A binder for this site has two kinds of chemistry to satisfy. The target, a FidL-like membrane protein from Enterobacteriaceae, offers a strand edge whose backbone needs hydrogen-bond partners and, beside it, an oily, aromatic surface bordered by charges. Our 71-residue minibinder meets the first with a strand and the second with a helix.

Target sequence: MFYNNTQANLTLDFMYSLKKRTGVVSISGTYYVDNKMSGVIRRDVSYVWSENKDSTHFISTDINKVTRDETLSDAVIETVLPDFYVYPGKSISYTILTQGHRGFMFTIGKRPIFFCTH

Starting binder: PSFFLLSIEVELISAETDEDGEIEVIRFRVRIRFYLQDDSESARRRPKEAILAVSFGLAALPIYQFRDRRQ

Predicted starting complex, target first:
Amino acid sequence: MFYNNTQANLTLDFMYSLKKRTGVVSISGTYYVDNKMSGVIRRDVSYVWSENKDSTHFISTDINKVTRDETLSDAVIETVLPDFYVYPGKSISYTILTQGHRGFMFTIGKRPIFFCTH
Amino acid sequence: PSFFLLSIEVELISAETDEDGEIEVIRFRVRIRFYLQDDSESARRRPKEAILAVSFGLAALPIYQFRDRRQ
């Protein structure tokens, strides 16, 4: 049985509007399999977002590939990135819990992901 | 199967205001590097969760900061 070693270097540039409830994330990155460069991701993902109490919801609306630069297929990108970055109409949701006076905890479902201090 | 977050860097690039001086457009950057020693379904899911948490969890933080100011 063969196992692949994968490394990814990603830059995600977010721009979002508080009033319009929209945003765009520009993704640039390189992807390596077994220490050999496998390809480049380069795309813009447009999205809308909303909030409900402690939850924030994001839905992708448009995937704009920079075809001159991007060499990876959607199938490969889907193996390491959420489908929000691959296809339109895909959702991501967070629940944010306060931790008293120390800050916020970000969760997906009941699974803690990271902790942010004040 | 193993997932290693090698580095994460977050930088606020700009916060632009509207005509009333309220923050309206936020730009920030996330740089993430990770390493995965396994191509199993479980191992591939871990990078997805990390990228999701970092990219959109941190994006939500300015929303909470500006909501607190509107009390």

All structures and outcomes here are computed, and none has been confirmed by experiment. Mutations are always in the binder. Each mutant is built on the running best, initially the starting design, and its mutations are carried forward only if it does better.

## Mutant 1: positions 25 and 33

We change V to A at position 25 and R to T at position 33, both on the binder's strand. The valine rests against target M15, and the arginine hydrogen-bonds to target N9. The pair is predicted to be binding-neutral. Alanine gives up that methionine, while threonine keeps the hydrogen bond, suggesting that a short polar side chain suffices there.

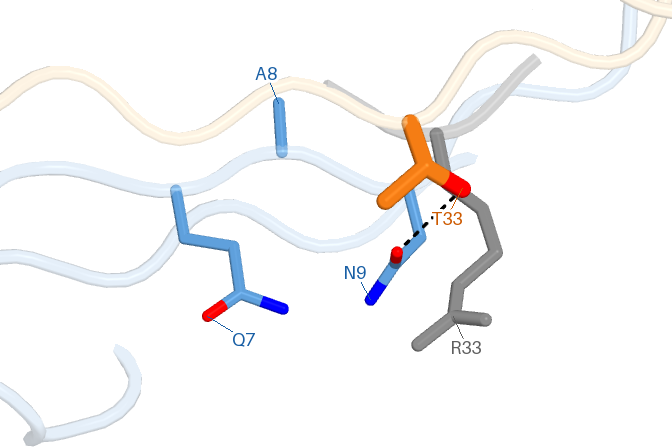
R to T at position 33 near target Q7, A8 and N9, with the old side chain gray, the new one orange and target residues blue. These views use one predicted model apiece and draw its polar contacts as dashes; the text follows the consensus of the predictions, so the two can differ.

## Mutant 2: positions 33 and 37

R to T at position 33, opposite target N9, now comes with Q to H at position 37, a loop residue that only grazes target N4 and N5. If we introduce both, we can expect steady binding. Threonine again holds its hydrogen bond, and histidine adds one to target N5 without evident benefit.

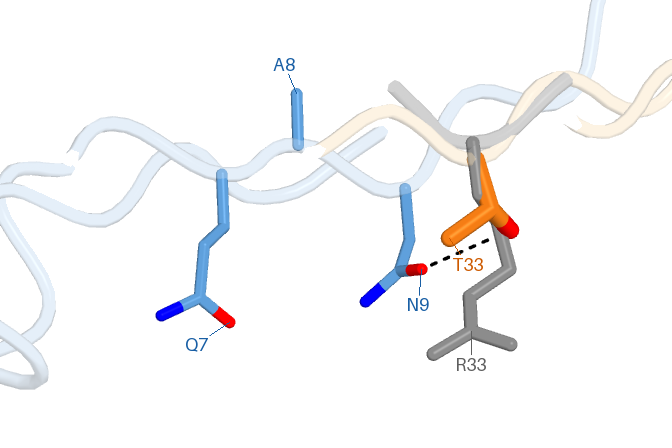
R to T at position 33, beside target Q7, A8 and N9.

## Mutant 3: positions 26 and 47

Next are I to V at position 26, on the strand against target Y16 and L18, and P to L at position 47, in the helix just brushing target V80. This binder is predicted to bind more strongly and becomes the running best, with both mutations carried forward.

Valine keeps the backbone pairing and side-chain contact with target Y16, though not L18. Leucine settles against target V80, and nearby binder R44 gains a hydrogen bond to the backbone of target T79. Replacing proline may also steady the helix, but neither mutation is tested alone.

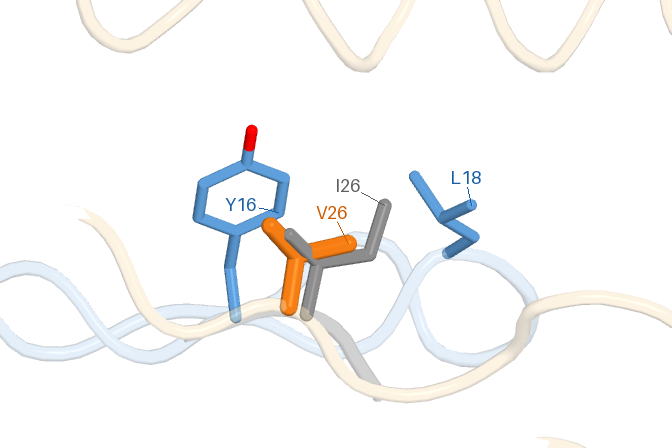
I to V at position 26, with target Y16 and L18.

## Mutant 4: positions 24 and 52

We change E to Q at position 24 and L to M at position 52. The strand's glutamate hydrogen-bonds to target S17 and the backbone of target K19, while the helix's leucine nestles among target P82, Y85 and I92. Modelling places this mutant below the running best.

Glutamine loses both of those hydrogen bonds, and binder D18 loses its salt bridge to target K19. Methionine trades target P82 and Y85 for I108. Either the lost charge or the altered shape could be responsible.

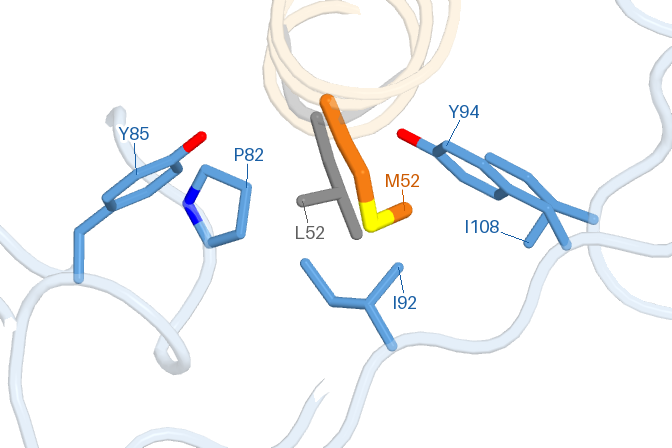
L to M at position 52, among target P82, Y85, I92, Y94 and I108.

## Mutant 5: positions 36 and 47

L to Q at position 36 replaces a strand residue lying against target T6, and L to D at position 47 replaces the leucine on target V80. The pair is a predicted loss for binding. Glutamine retains only the backbone pairing, aspartate finds no lasting partner, and binder R44 loses its hydrogen bonds to target T79. A carboxylate is plausibly a poor neighbor for this oily spot.

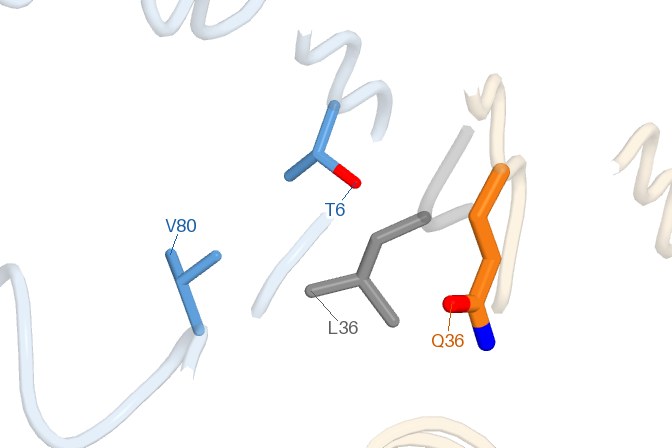
L to Q at position 36, with target T6 and V80.

## Mutant 6: positions 29 and 32

On the strand, we try R to Y at position 29, which forms a salt bridge with target D13, and I to F at position 32, which pairs with the backbone of target L10. With these in place, the model gives looser binding. Phenylalanine reaches target L12, while tyrosine stays against target T11 and D13 but has no charge to offer. The lost salt bridge may matter, although binder R27 forms a substitute.

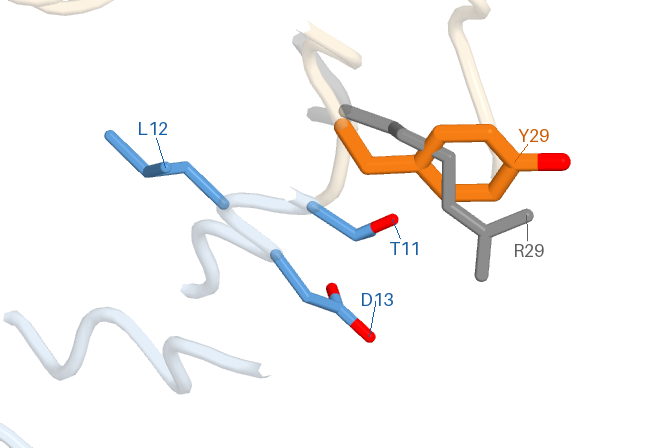
R to Y at position 29, opposite target T11, L12 and D13.

## Mutant 7: positions 44 and 47

In the helix, R to K at position 44 alters the residue hydrogen-bonded to target T79, and L to I at position 47 alters the one touching target V80. This binder is expected to bind about as strongly as the running best. Lysine lies along both target residues without the hydrogen bonds, and isoleucine only skims the valine. Those particular contacts appear negotiable.

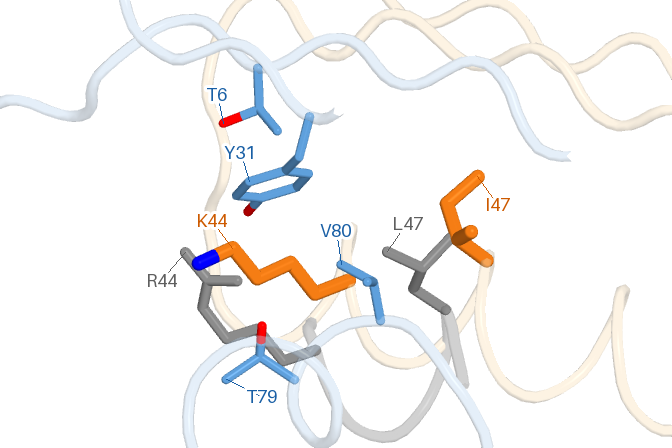
R to K at position 44 and L to I at position 47, near target T79 and V80.

## Mutant 8: positions 32 and 56

We make I to Y at position 32, opposite target L10, and F to Y at position 56. That phenylalanine projects from the helix into a pocket of target F14, Y47, F58, F84, I92 and Y94. The prediction puts this mutant level with the running best.

Tyrosine at 32 meets target L10 and L12. At 56 it keeps target F84, I92 and Y94 but leaves the other rings. Both sites seem able to take a tyrosine, though a gain could be masking a loss.

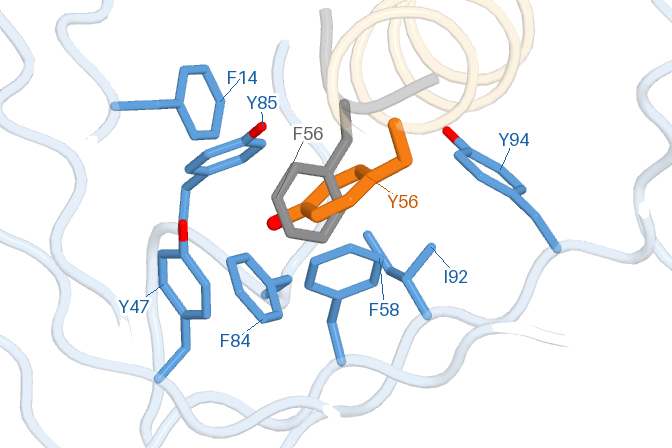
F to Y at position 56, among target F14, Y47, F58, F84, Y85, I92 and Y94.

## Mutant 9: positions 25 and 48

V to N at position 25 changes the strand's contact with target M15. K to E at position 48 changes a helix residue that stretches along target T79 to P82 and hydrogen-bonds to the backbone of target E78. Together they are a computed loss for binding.

Both new side chains make only glancing contact. Since losing the methionine contact was tolerated in mutant 1, suspicion falls on the glutamate, which cannot donate lysine's hydrogen bond and brings negative charge toward target E78.

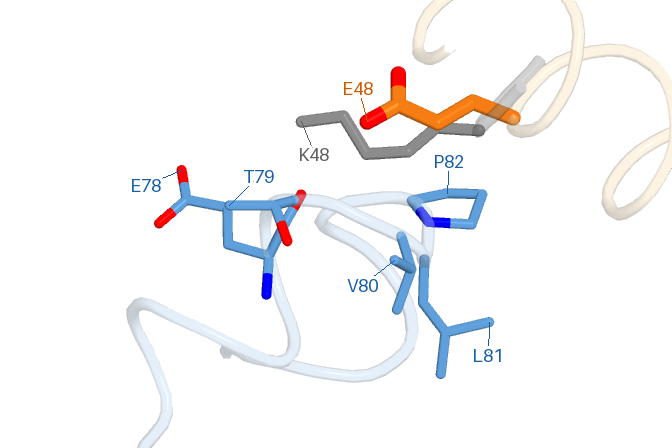
K to E at position 48, alongside target E78 through P82.

## Mutant 10: positions 32 and 49

Here we have I to Q at position 32, paired with target L10, and E to R at position 49, a helix residue salt-bridged to target R111. Introducing them leaves predicted binding steady. Glutamine keeps the backbone pairing and leans on the leucine, while arginine has no consistent partner. This salt bridge looks dispensable, perhaps because water competes for the charges.

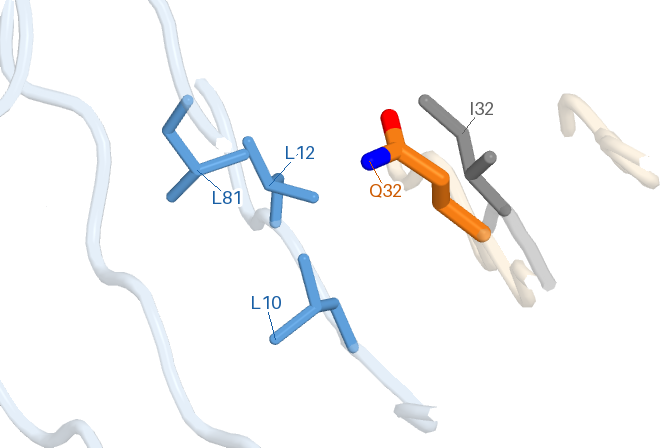
I to Q at position 32, near target L10, L12 and L81.

## Mutant 11: positions 51 and 63

In the helix, we change I to V at position 51, against target L81 and P82, and I to R at position 63, against target Y16, L18, W49 and F58. This binder is predicted to bind more weakly than the running best. Valine no longer reaches the proline, and arginine abandons its hydrophobic patch for a salt bridge with target E51. The new charge pair probably cannot repay the lost nonpolar contact.

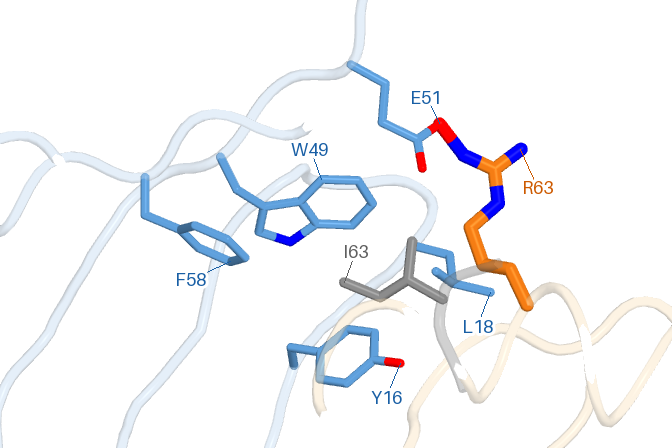
I to R at position 63, with target Y16, L18, W49, E51 and F58.

## Mutant 12: positions 24 and 51

E to Q at position 24, beside target S17 and K19, is joined by I to L at position 51, beside target L81 and P82. The calculation ranks this mutant below the running best. Glutamine keeps only its backbone pairing with target L18, and leucine makes just faint contact. Both positions have now featured in repeated losses, suggesting that charge matters at 24, shape at 51, or both.

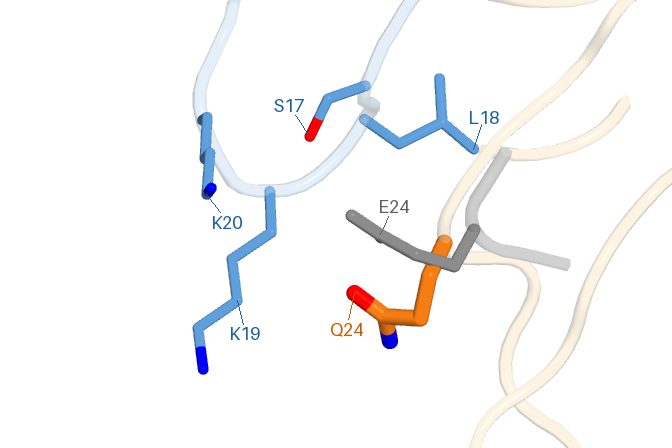
E to Q at position 24, next to target S17, L18, K19 and K20.

## Mutant 13: positions 37 and 44

We try Q to L at position 37, in the loop touching target F2, and R to H at position 44, hydrogen-bonded to target T79. The combination is binding-neutral in the model. Leucine drifts free of the target, while histidine preserves the bond to the threonine's backbone. As with lysine earlier, position 44 seems to accept another polar side chain.

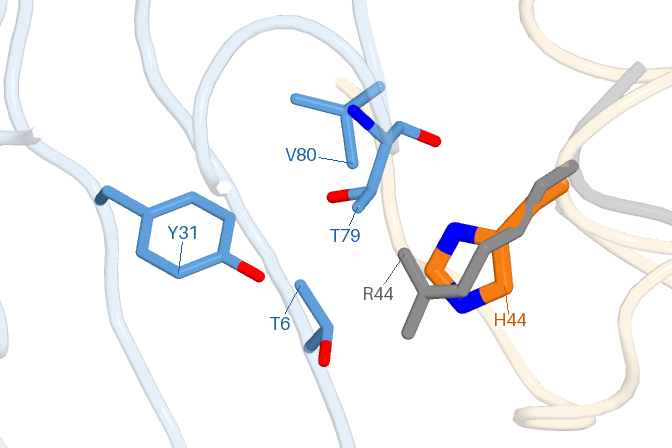
R to H at position 44, near target T79 and V80.

## Mutant 14: positions 27 and 37

R to A at position 27 shortens a strand residue resting on target M15, and Q to H at position 37 replaces the contact with target F2. If we introduce these, we should see steady predicted binding. Alanine still touches the methionine, so arginine's length seems unnecessary. Histidine merely brushes target N4 and N5.

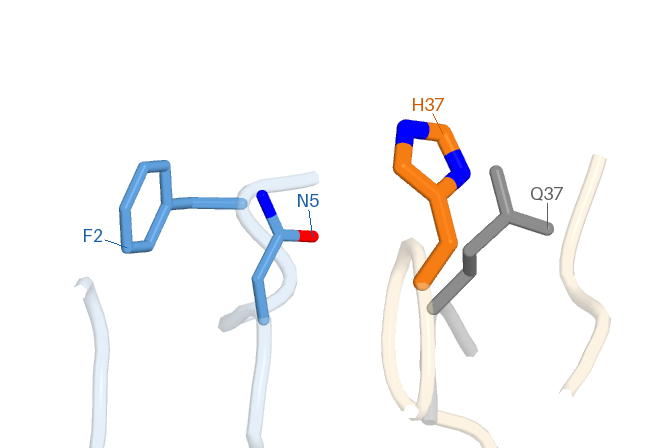
Q to H at position 37, with target F2 and N5.

## Mutant 15: positions 28 and 65

We change F to D at position 28, which pairs with the backbone of target F14, and Q to L at position 65, a helix residue with no regular partner. Predicted binding is about as strong as for the running best. Aspartate keeps the pairing and hydrogen-bonds to target Y16, while leucine grazes target F104. So drastic a swap may be tolerated because the main contact at 28 is through the backbone.

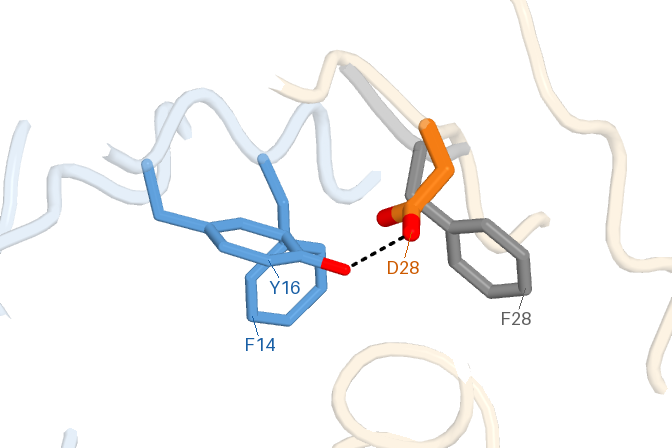
F to D at position 28, beside target F14 and Y16.

## Mutant 16: positions 34 and 52

F to M at position 34 alters a strand residue touching target A8, L10 and V80. L to I at position 52 alters the helix residue among target P82, Y85 and I92. Modelling sets this mutant below the running best. Methionine loses target V80, and isoleucine exchanges target Y85 for Y94. Both remain hydrophobic, so shape is the likely issue, consistent with the earlier loss involving position 52.

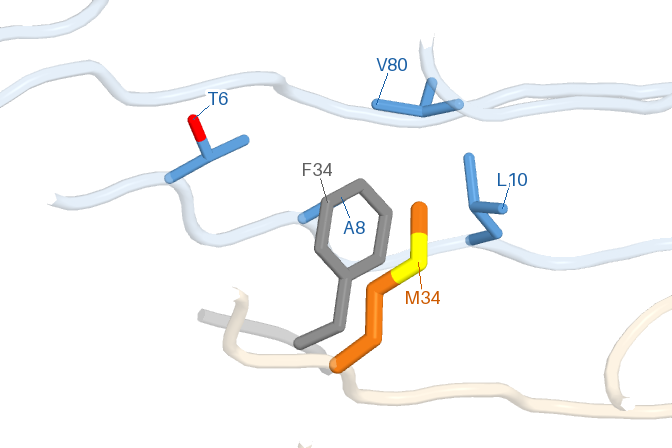
F to M at position 34, with target T6, A8, L10 and V80.

## Mutant 17: positions 35 and 56

Y to H at position 35, on the strand against target N5 and Q7, accompanies F to Y at position 56, in the aromatic pocket. The pair is expected to be binding-neutral. Histidine reproduces the old contacts, including a hydrogen bond to target N5. Tyrosine again leaves target F14, Y47 and F58, this time adding Y85, so the pocket appears to accept either ring.

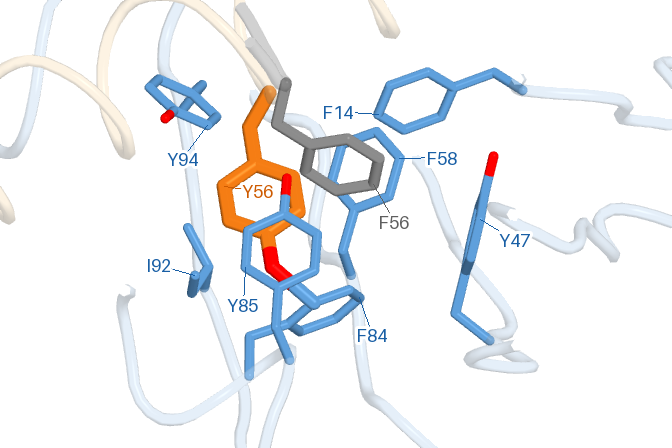
F to Y at position 56, surrounded by target F14, Y47, F58, F84, Y85, I92 and Y94.

## Mutant 18: positions 59 and 62

In the helix, we make A to E at position 59 and P to L at position 62. The alanine touches target F14 and hydrogen-bonds through its backbone to target Y16, which the proline only skims. With both introduced, the prediction is tighter binding, and this becomes the running best.

Glutamate lies against target Y16, Y47 and F58 and hydrogen-bonds to Y47, apparently using its carbon chain for the rings and its tip for the hydroxyl. Leucine adds no firm contact, but removing a proline may regularize the helix. The credit cannot be divided between them.

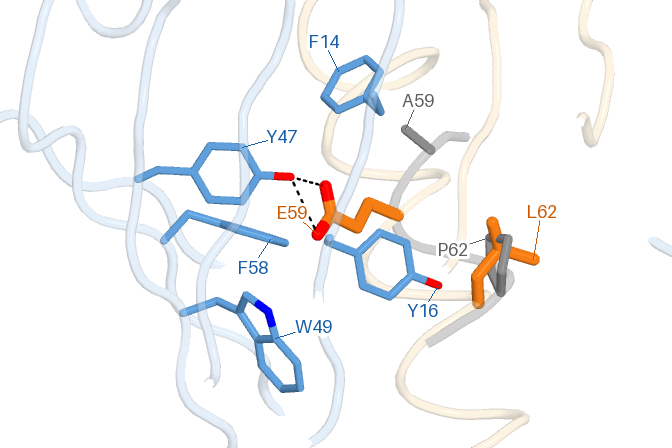
A to E at position 59 and P to L at position 62, near target F14, Y16, Y47, W49 and F58.

## What this target wants

The best design overall is mutant 18, carrying V26, L47, E59 and L62. It is predicted to bind far better than the start, with a confidently modelled interface.

Final binder: PSFFLLSIEVELISAETDEDGEIEVVRFRVRIRFYLQDDSESARRRLKEAILAVSFGLEALLIYQFRDRRQ

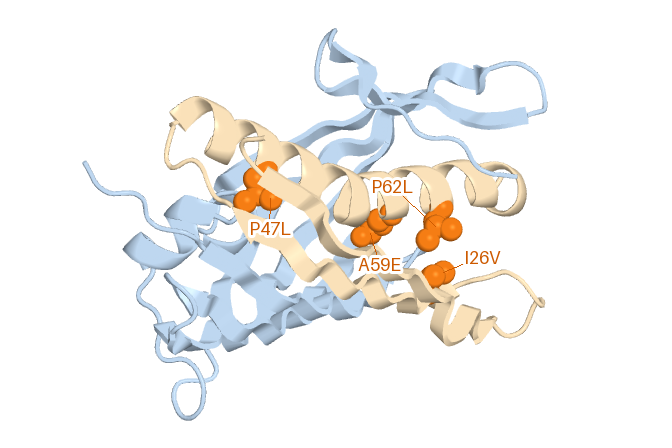
The final complex, with the target pale blue, the binder pale orange and side chains that differ from the start as orange spheres.

The predictions favor a binder strand whose even positions, 24 to 36, pair with the target's backbone from L18 to T6. Several of its side chains are flexible choices, including 27, 28, 33 and 35, but E24, R29 and F34 are worth keeping.

On the binder's helix, they favor an aromatic ring at 56, closely fitting hydrophobics at I51, L52 and I63, lysine at 48, and a glutamate at 59 that can reach target Y47. Both improvements replace a helix proline with leucine, at 47 and 62.

The changes to avoid are negative charge at binder positions 47 and 48, neutralizing 24 or 29, trading the hydrophobic contact at 63 for a salt bridge, and reshaping 34, 51 or 52. Because every mutation comes paired with another, these preferences remain inferences about predicted binding.